# Nanobody replacements against a Pseudomonadaceae DUF2188 domain-containing protein

The target was a DUF2188 domain-containing protein from Pseudomonadaceae: MQAYFVIWSGEHCQYWMEDSYGYTSNINHAGFFSTDEAQQILSSAGADKQLELIEYQPNSLRLKLRDIRRSHV

The starting nanobody, numbered sequentially rather than by an antibody scheme: QVQLQESGGGLVAAGGSLRLSCAASGNTDSIFFTGWYRQAPGKERELVASIVRGQGPDYADSVKGRFTISRDNAKNTVYLAMASLKPEDTAVYYCAAEAFADDSGPPPYIDIKQYWGQGTQVTVSS

Computed backbone of the complex, before any changes:
């Protein structure tokens, strides 16, 4: 099964929404991003945005925080 | 809390079709994943089709091209259309949903709850 990501902005203390660069503090409105979408976002984002990608694996009981750096993705 | 109710199972000849339904009730806005699992006798439960919010569907290789998962948001119902059924598709089919827990916080305190229906039997005769 494919992994997906929820994106947290440390800069805004909010989640990214899917539709267009909107933010939300409500996780029920957070966007889910495919691996390809997440990689594209990381390749274009500056470090000052403080993005944290939280991986979701289907059938997982808990989301996991991954160490994410621009040069690693 | 979320409750799930499956329907649509039954006996069908090989090559036939069925459509399963999974109606969700309760705090359905918190659901971000719905999946169809199946379990044949003596085998482990396997995920065969799923939808993550905002993403296209995903399928196990064994059902690609034959099964279609879809969602009707107005009815809070997820469907599994099964075509070209084979005897090896015989199993109990379960609907499952994953939702953010009511007490989820910011990272790393995000928590997920998993909910299951009771299962519906699909039997494909040769």
């Amino acid at each position: 099964m494919q992994a997906y990501f929820v994106i947290w902005s440390g800069e805004h203390c909010q989640y990214w929404m899917e539709d267009s660069y909107g933010y939300t503090s409500n996780i029920n409105h957070a966007g889910f991003f495919s691996t390809d979408e997440a990689q594209q976002i990381l390749s274009s984002a500056g470090a000052d945005k403080q993005l944290e990608l939280i991986e979701y694996q289907p059938n997982s009981l808990r989301l996991k925080l991954r160490d994410i750096r621009r040069s690693h993705v | 809390q979320v409750q799930l109710q499956e329907s649509g199972g039954g006996l069908v000849a090989a090559g036939g079709s069925l459509r399963l339904s999974c109606a969700a009730s309760g705090n359905t806005d918190s659901i971000f994943f719905t999946g169809w699992y199946r379990q044949a006798p003596g085998k482990e439960r396997e995920l065969v089709a799923s939808i993550v919010r905002g993403q296209g569907p995903d399928y196990a290789d064994s059902v690609k091209g034959r099964f279609t998962i879809s969602r009707d948001n107005a009815k809070n119902t997820v469907y599994l259309a099964m075509a070209s059924l084979k005897p090896e598709d015989t199993a109990v089919y379960y609907c499952a949903a994953e939702a953010f827990a009511d007490d989820s916080g910011p990272p790393p305190y995000i928590d997920i709850k998993q909910y299951w229906g009771q299962g519906t039997q699909v039997t494909v005769s040769s």

All structures and binding effects here were predicted by computer, not measured.

## 1. F33Y and G56Y

With F33Y and G56Y, the nanobody was expected to be a much weaker binder than the starting design. Binder F33, in CDR1, had rested against target Y56 and P58, while binder G56, in CDR2, only grazed target Y4. The candidate could not be placed reliably on the target. The added hydroxyl or the loss of a small, flexible glycine might have been responsible.

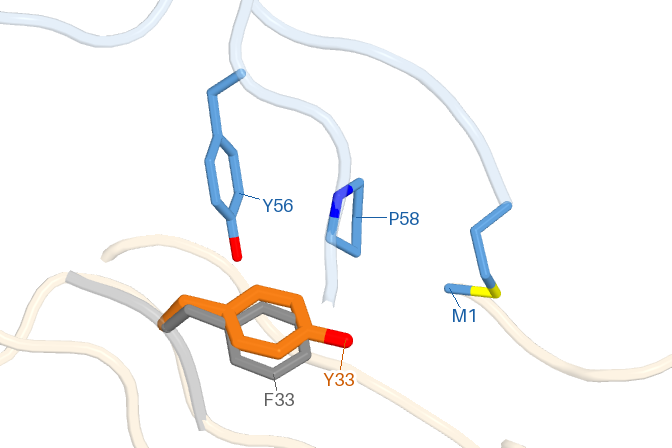
F33Y overlaid on the earlier pose near target M1, Y56 and P58, with the old side chain gray, the new one orange and target residues blue. Only one of the repeated predictions is pictured each time, with dashes for its possible hydrogen bonds; a bond that most other predictions lack is treated as absent in the text.

## 2. F32M and R53D

F32M with R53D also gave a far weaker predicted binder. Binder F32 had lain against target F32 and Y56. Binder R53, in CDR2, had touched that same target phenylalanine and hydrogen-bonded to the backbone of target N28 and A30. No dependable complex emerged. Short, negative aspartate cannot donate hydrogen bonds as arginine does, a plausible cost, though the methionine may have contributed.

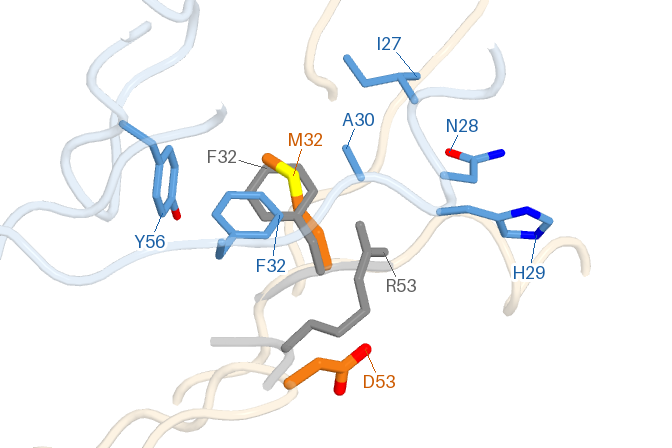
F32M and R53D overlaid on the earlier pose, with target N28, A30, F32 and Y56.

## 3. D29V and F100I

The candidate carrying D29V and F100I was expected to bind more weakly. Binder D29 had only brushed target N28, whereas F100, in CDR3, had sat against target I27 and F32. The new binding arrangement was uncertain. Isoleucine keeps the hydrophobic character but lacks the ring's broad face, which made it the likelier suspect.

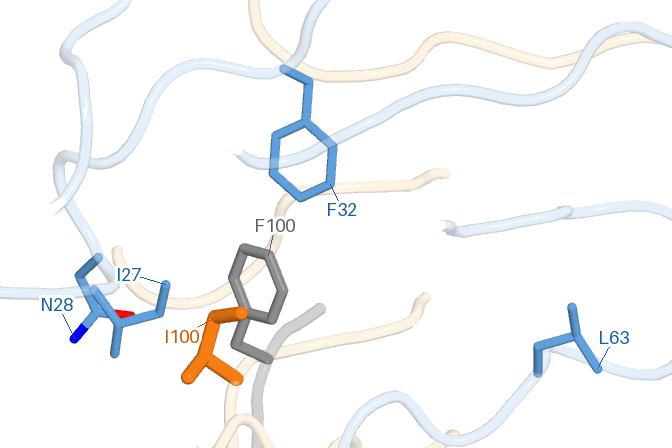
F100I beside target I27, N28, F32 and L63.

## 4. F32P and P107M

Predicted binding fell sharply with F32P and P107M, and the model settled on no trustworthy complex. Binder F32 had covered target F32 and Y56, and the CDR3 residue P107 had nestled among target W8, Y15 and I54. Proline restricts the backbone, so adding one and removing another could have reshaped both loops as well as disturbing their hydrophobic contacts.

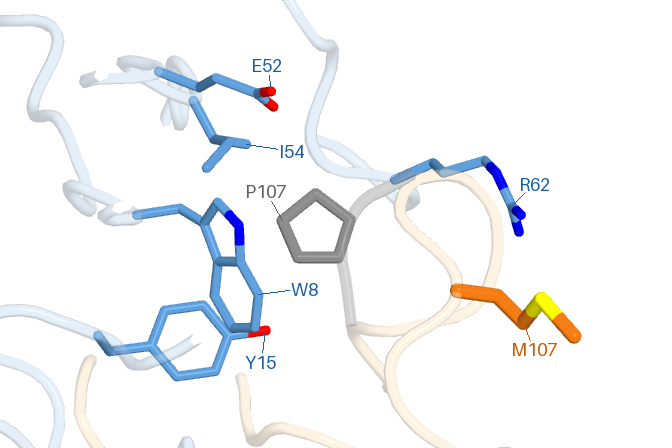
P107M overlaid on the earlier pose, near target W8, Y15 and I54.

## 5. Q55Y

Q55Y left the expected binding strength about the same. Binder Q55, in CDR2, had touched target Y4 and hydrogen-bonded to target E37 and the F32 backbone. Tyrosine kept these interactions, spread across target F32, F33 and S34, and bonded to the S34 backbone too. The wider footprint brought no clear gain, for reasons the contacts did not reveal, so the starting sequence remained the working design.

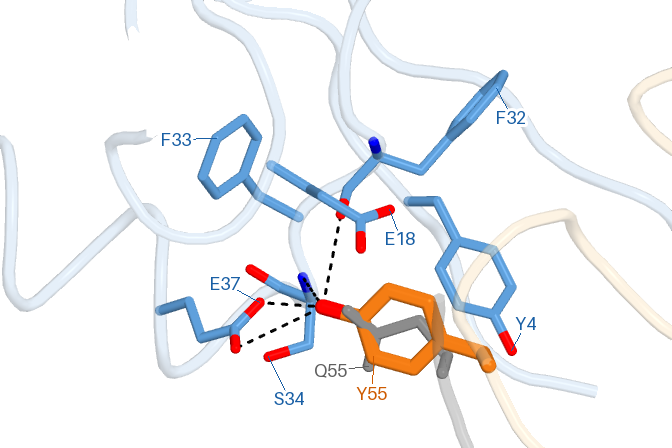
Q55Y among target Y4, F32, F33, S34 and E37.

## 6. D29E, S30D and F32Q

Together, the CDR1 replacements D29E, S30D and F32Q produced a much weaker predicted binder, with no reliable placement. Binder D29 and S30 had been marginal neighbors of target N28. Binder F32 had made the substantial contacts, with target F32 and Y56, and a polar amide was probably a poor partner for those rings.

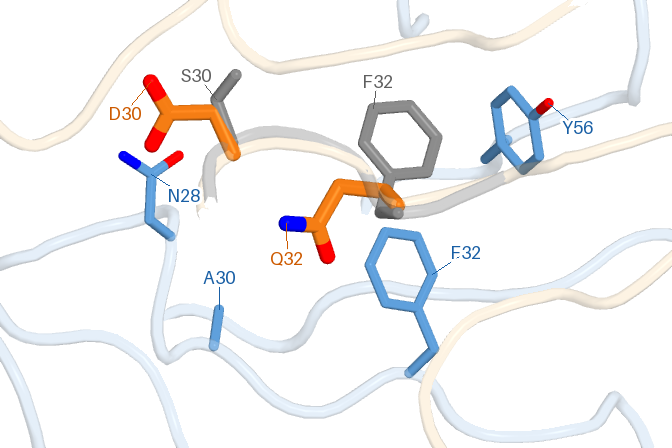
F32Q and S30D overlaid on the earlier pose, with target N28, A30, F32 and Y56.

## 7. F33L, I110L and I112Y

A far weaker binder was also predicted for F33L, I110L and I112Y. Binder F33 and I112 had both leaned on target Y56, and I110 had fitted against target Y15, I27 and I54. The candidate's position was unresolved. All the new side chains could still bury nonpolar surface, so shape may have been the problem, but no single replacement could be blamed.

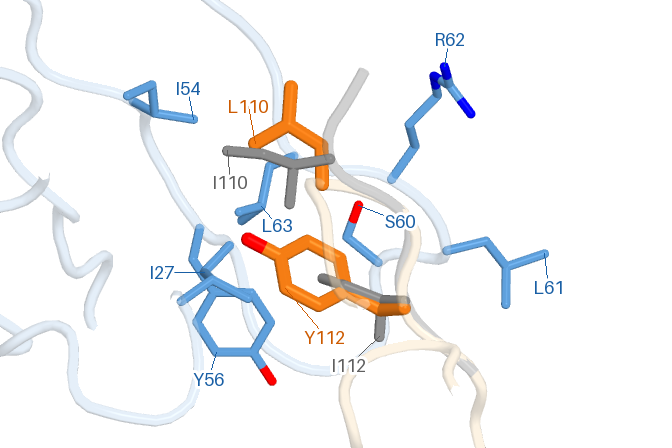
I112Y and I110L overlaid on the earlier pose, near target I27, I54, Y56 and L63.

## 8. R53W and E98Y

R53W combined with E98Y was expected to weaken binding greatly. Binder R53 had bonded to the backbone of target N28 and A30, and E98, in CDR3, had lain against target Y56 and hydrogen-bonded to it. No convincing complex was found. Bulky rings probably could not reproduce the polar geometry of these flexible, charged side chains.

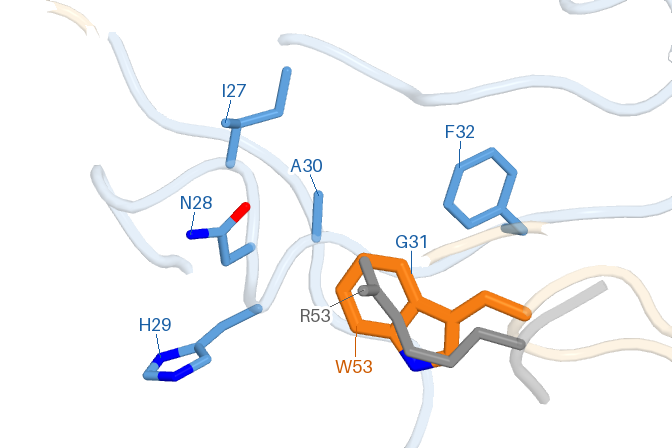
R53W overlaid on the earlier pose, beside target N28, A30 and F32.

## 9. R53S and D111E

With R53S and D111E, the prediction was again for a much weaker binder whose placement was uncertain. Binder D111 had no persistent target contact, while serine was likely too short to replace R53 at target N28, A30 and F32. Every candidate lacking this arginine had fared badly, which suggested it mattered, although it was never replaced alone.

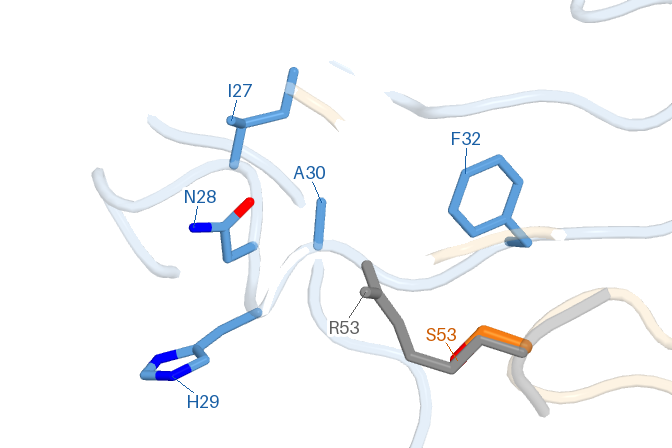
R53S overlaid on the earlier pose, near target N28, A30 and F32.

## 10. Q55K

Q55K was expected to be a stronger binder and became the working design. Lysine kept glutamine's contact with target Y4 and its bond to the target F32 backbone, leaned on target F32 and F33, and turned the hydrogen bond with target E37 into a salt bridge. Nearby, binder R53 gained contact with target N28, and binder D58 switched its hydrogen bond from the target Q2 backbone to Y4.

Tyrosine had also broadened the contact here without helping, so the positive charge facing a glutamate was the likeliest source of the gain.

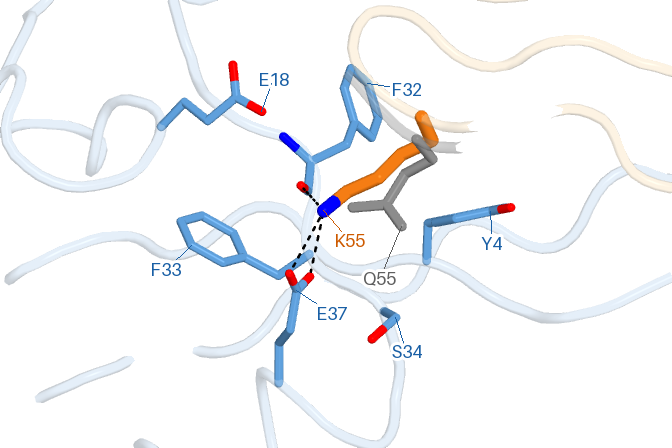
Q55K with target Y4, E18, F32, F33 and E37.

## 11. Y59V and I112V

Added to the Q55K design, Y59V and I112V yielded a weaker predicted binder. Binder position 59 only skimmed target M1 with either residue. Shortening I112 exchanged its contact with target Y56 for one with L63, and binder D58 went back from target Y4 to the Q2 backbone. Less coverage of target Y56 may have been costly, though the replacements were not separated.

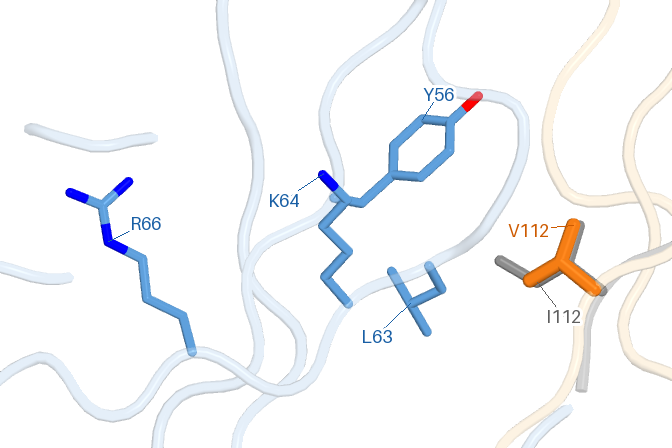
I112V near target Y56, L63, K64 and R66.

## 12. F32S

F32S alone was enough to make the expected binding far weaker than the working design's. Phenylalanine had bridged target F32 and Y56, and with serine the model could not position the nanobody with confidence. A small, polar side chain presumably left those aromatic surfaces uncovered.

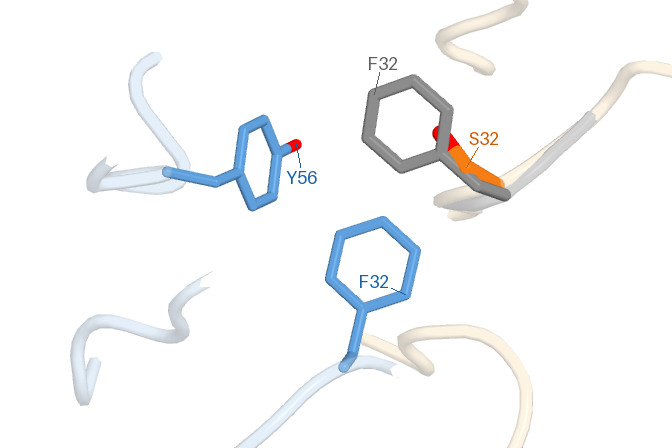
F32S overlaid on the earlier pose, facing target F32 and Y56.

## 13. S30G, F33K and K113I

The combination of S30G, F33K and K113I was predicted to be a much weaker binder and gave no dependable complex. Binder S30 had hardly reached target N28, and K113 had no lasting contact. Suspicion therefore fell on F33K, which put a charge where a ring had met target Y56 and P58.

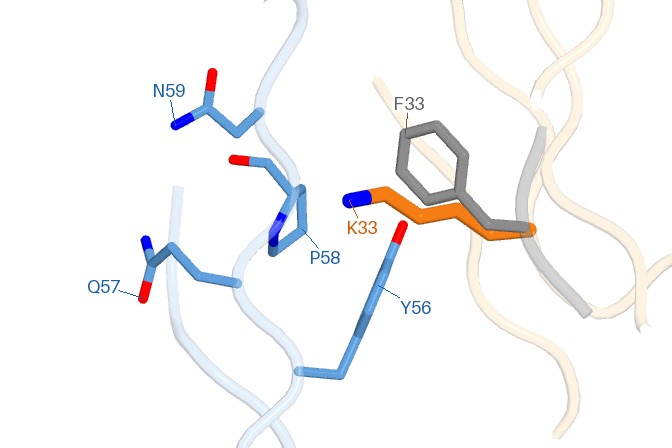
F33K overlaid on the earlier pose, near target Y56, Q57, P58 and N59.

## 14. F33L and P107K

Weaker binding was expected from F33L with P107K. Leucine preserved the contacts of binder F33 with target Y56 and P58. Lysine, however, lost proline's fit against target W8, Y15 and I54, keeping only a faint touch on Y15, and binder R53 came away from target F32. The contacts pointed to P107K, since a compact nonpolar ring seemed better suited to that patch than a long, charged chain.

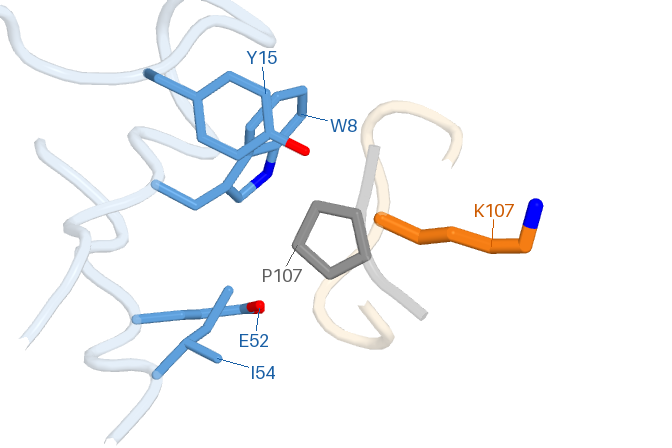
P107K beside target W8, Y15, E52 and I54.

## 15. F32Q

On its own, F32Q made a far weaker predicted binder, again without a reliable placement. Glutamine is larger than serine but was no more successful in taking over the contacts with target F32 and Y56. This suggested that the site needed nonpolar surface as well as size, and that F32Q could have accounted for candidate 6.

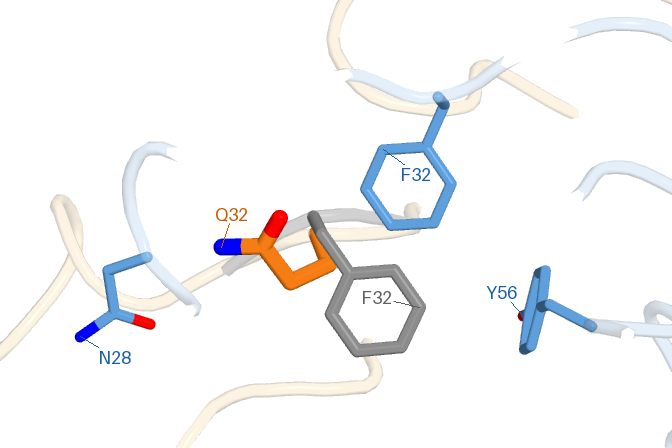
F32Q overlaid on the earlier pose, with target N28, F32 and Y56.

## 16. F100W

Expected binding was essentially unchanged by F100W, which was not kept. Tryptophan retained the contacts with target I27 and F32, reached V6 and N28, and hydrogen-bonded to the I27 backbone. Meanwhile, binder R53 lost a bond to that same backbone and its contact with target F32, and binder D58 lost its bond to target Y4. The gains and losses may have cancelled.

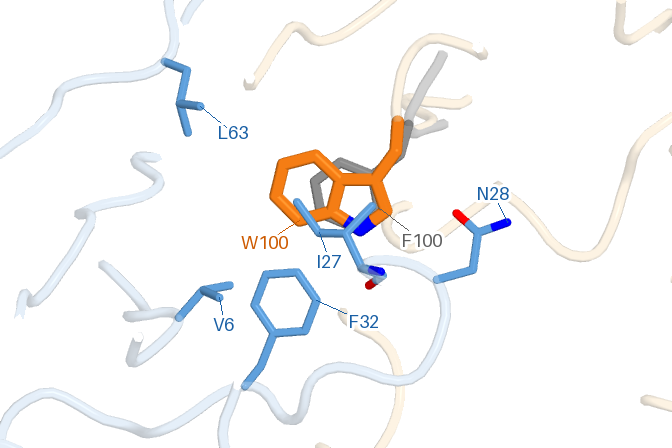
F100W among target V6, I27, N28 and F32.

## 17. D103Y and P106K

D103Y and P106K, both in CDR3, gave a stronger predicted binder and joined Q55K in the working design. Binder D103 had made no steady contact, but tyrosine lay against target N26 and its backbone hydrogen-bonded to that of target I27. Lysine at 106 touched target W8 as proline had, presumably through its hydrocarbon stem. The new attachment at 103 was the visible difference, although a change in loop flexibility at 106 could also have helped.

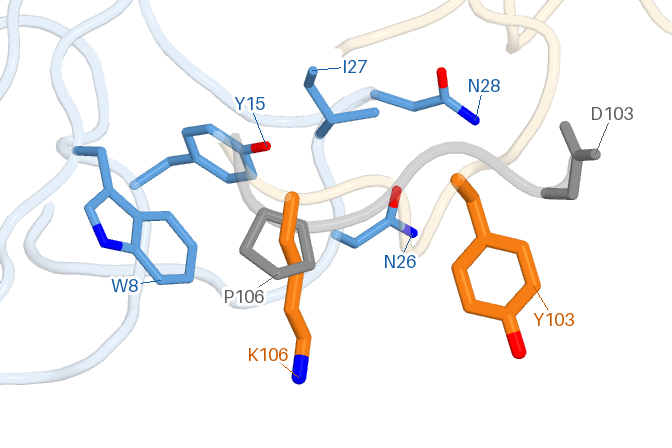
D103Y and P106K with target W8, Y15, N26, I27 and N28, the old binder overlaid on the new pose.

## 18. F32I, G105A and Q114M

The candidate with F32I, G105A and Q114M was expected to be a stronger binder, and all three were carried forward. Isoleucine kept the contacts with target F32 and Y56, so an aromatic ring was apparently not essential there. Alanine preserved glycine's backbone hydrogen bond to target Y15. Methionine reached target L61, giving the end of CDR3 a hydrophobic contact that glutamine had lacked.

Elsewhere, binder F33 traded target Y56 for N59, binder V52 met target P58, and binder K55 formed a salt bridge with target E18. Binder R53 lost its bond to the target I27 backbone and its packing against N28. With so much shifting, no one replacement could be credited.

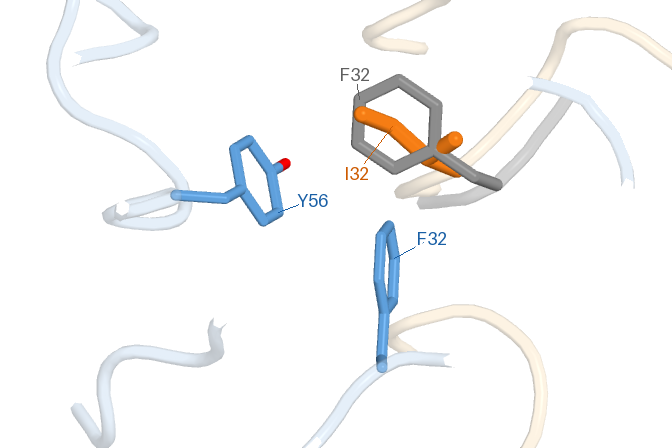
F32I against target F32 and Y56.

## 19. S30N and Y103V

S30N with Y103V came out as a weaker predicted binder, and neither was kept. Asparagine turned a glancing contact with target N28 into a hydrogen bond, and binder D29 and R53 also gained contacts with that residue. Valine kept the backbone bond to target I27 but rested on N28 instead of N26. The extra contacts may not have made up for losing tyrosine's ring on N26, though the pair was only tested together.

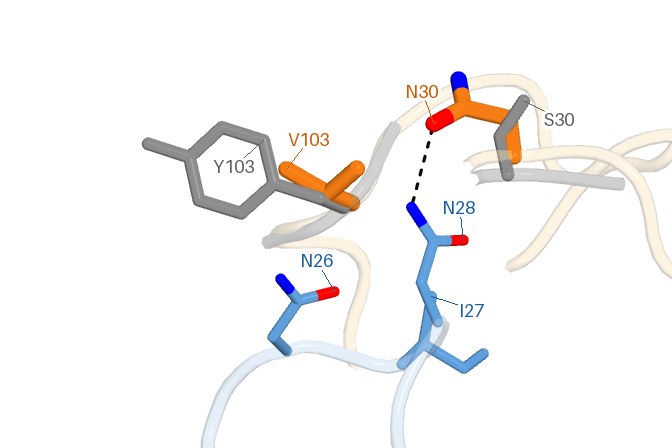
Y103V and S30N beside target N26, I27 and N28.

## What the predictions favored for this target

Candidate 18 was the best overall, carrying F32I, Q55K, D103Y, G105A, P106K and Q114M. It was expected to be a much stronger binder than the starting nanobody, and its interface was modelled with confidence.

Its sequence was: QVQLQESGGGLVAAGGSLRLSCAASGNTDSIIFTGWYRQAPGKERELVASIVRGKGPDYADSVKGRFTISRDNAKNTVYLAMASLKPEDTAVYYCAAEAFADYSAKPPYIDIKMYWGQGTQVTVSS

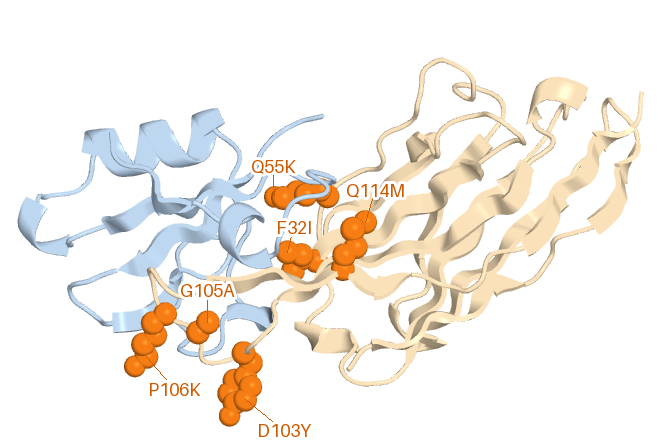
The final complex, with the target pale blue, the binder pale orange and side chains that differ from the start as orange spheres.

The predictions favored hydrophobic cover over two target patches. Around target F32, Y56 and P58, that meant isoleucine or phenylalanine at binder 32, a nonpolar residue at 33, an aromatic ring at 100 and isoleucine at 112. At target W8, Y15, I27 and I54, it meant keeping binder P107 and I110.

Among the polar contacts, they favored binder R53 against the target N28 and A30 backbone, binder E98 against target Y56, and lysine at 55 near target E18 and E37. Tyrosine at 103 and methionine at 114 extended the interface to target N26 and L61, though each arrived with other replacements.

The clearest thing to avoid was a polar side chain at binder 32. Replacing R53 or P107, or putting a charge at 33, also looked unfavorable, on the less direct evidence of combined replacements. Larger rings at 55 and 100 added contacts without improving predicted binding, so the models favored side chains matched in shape and charge over extra bulk.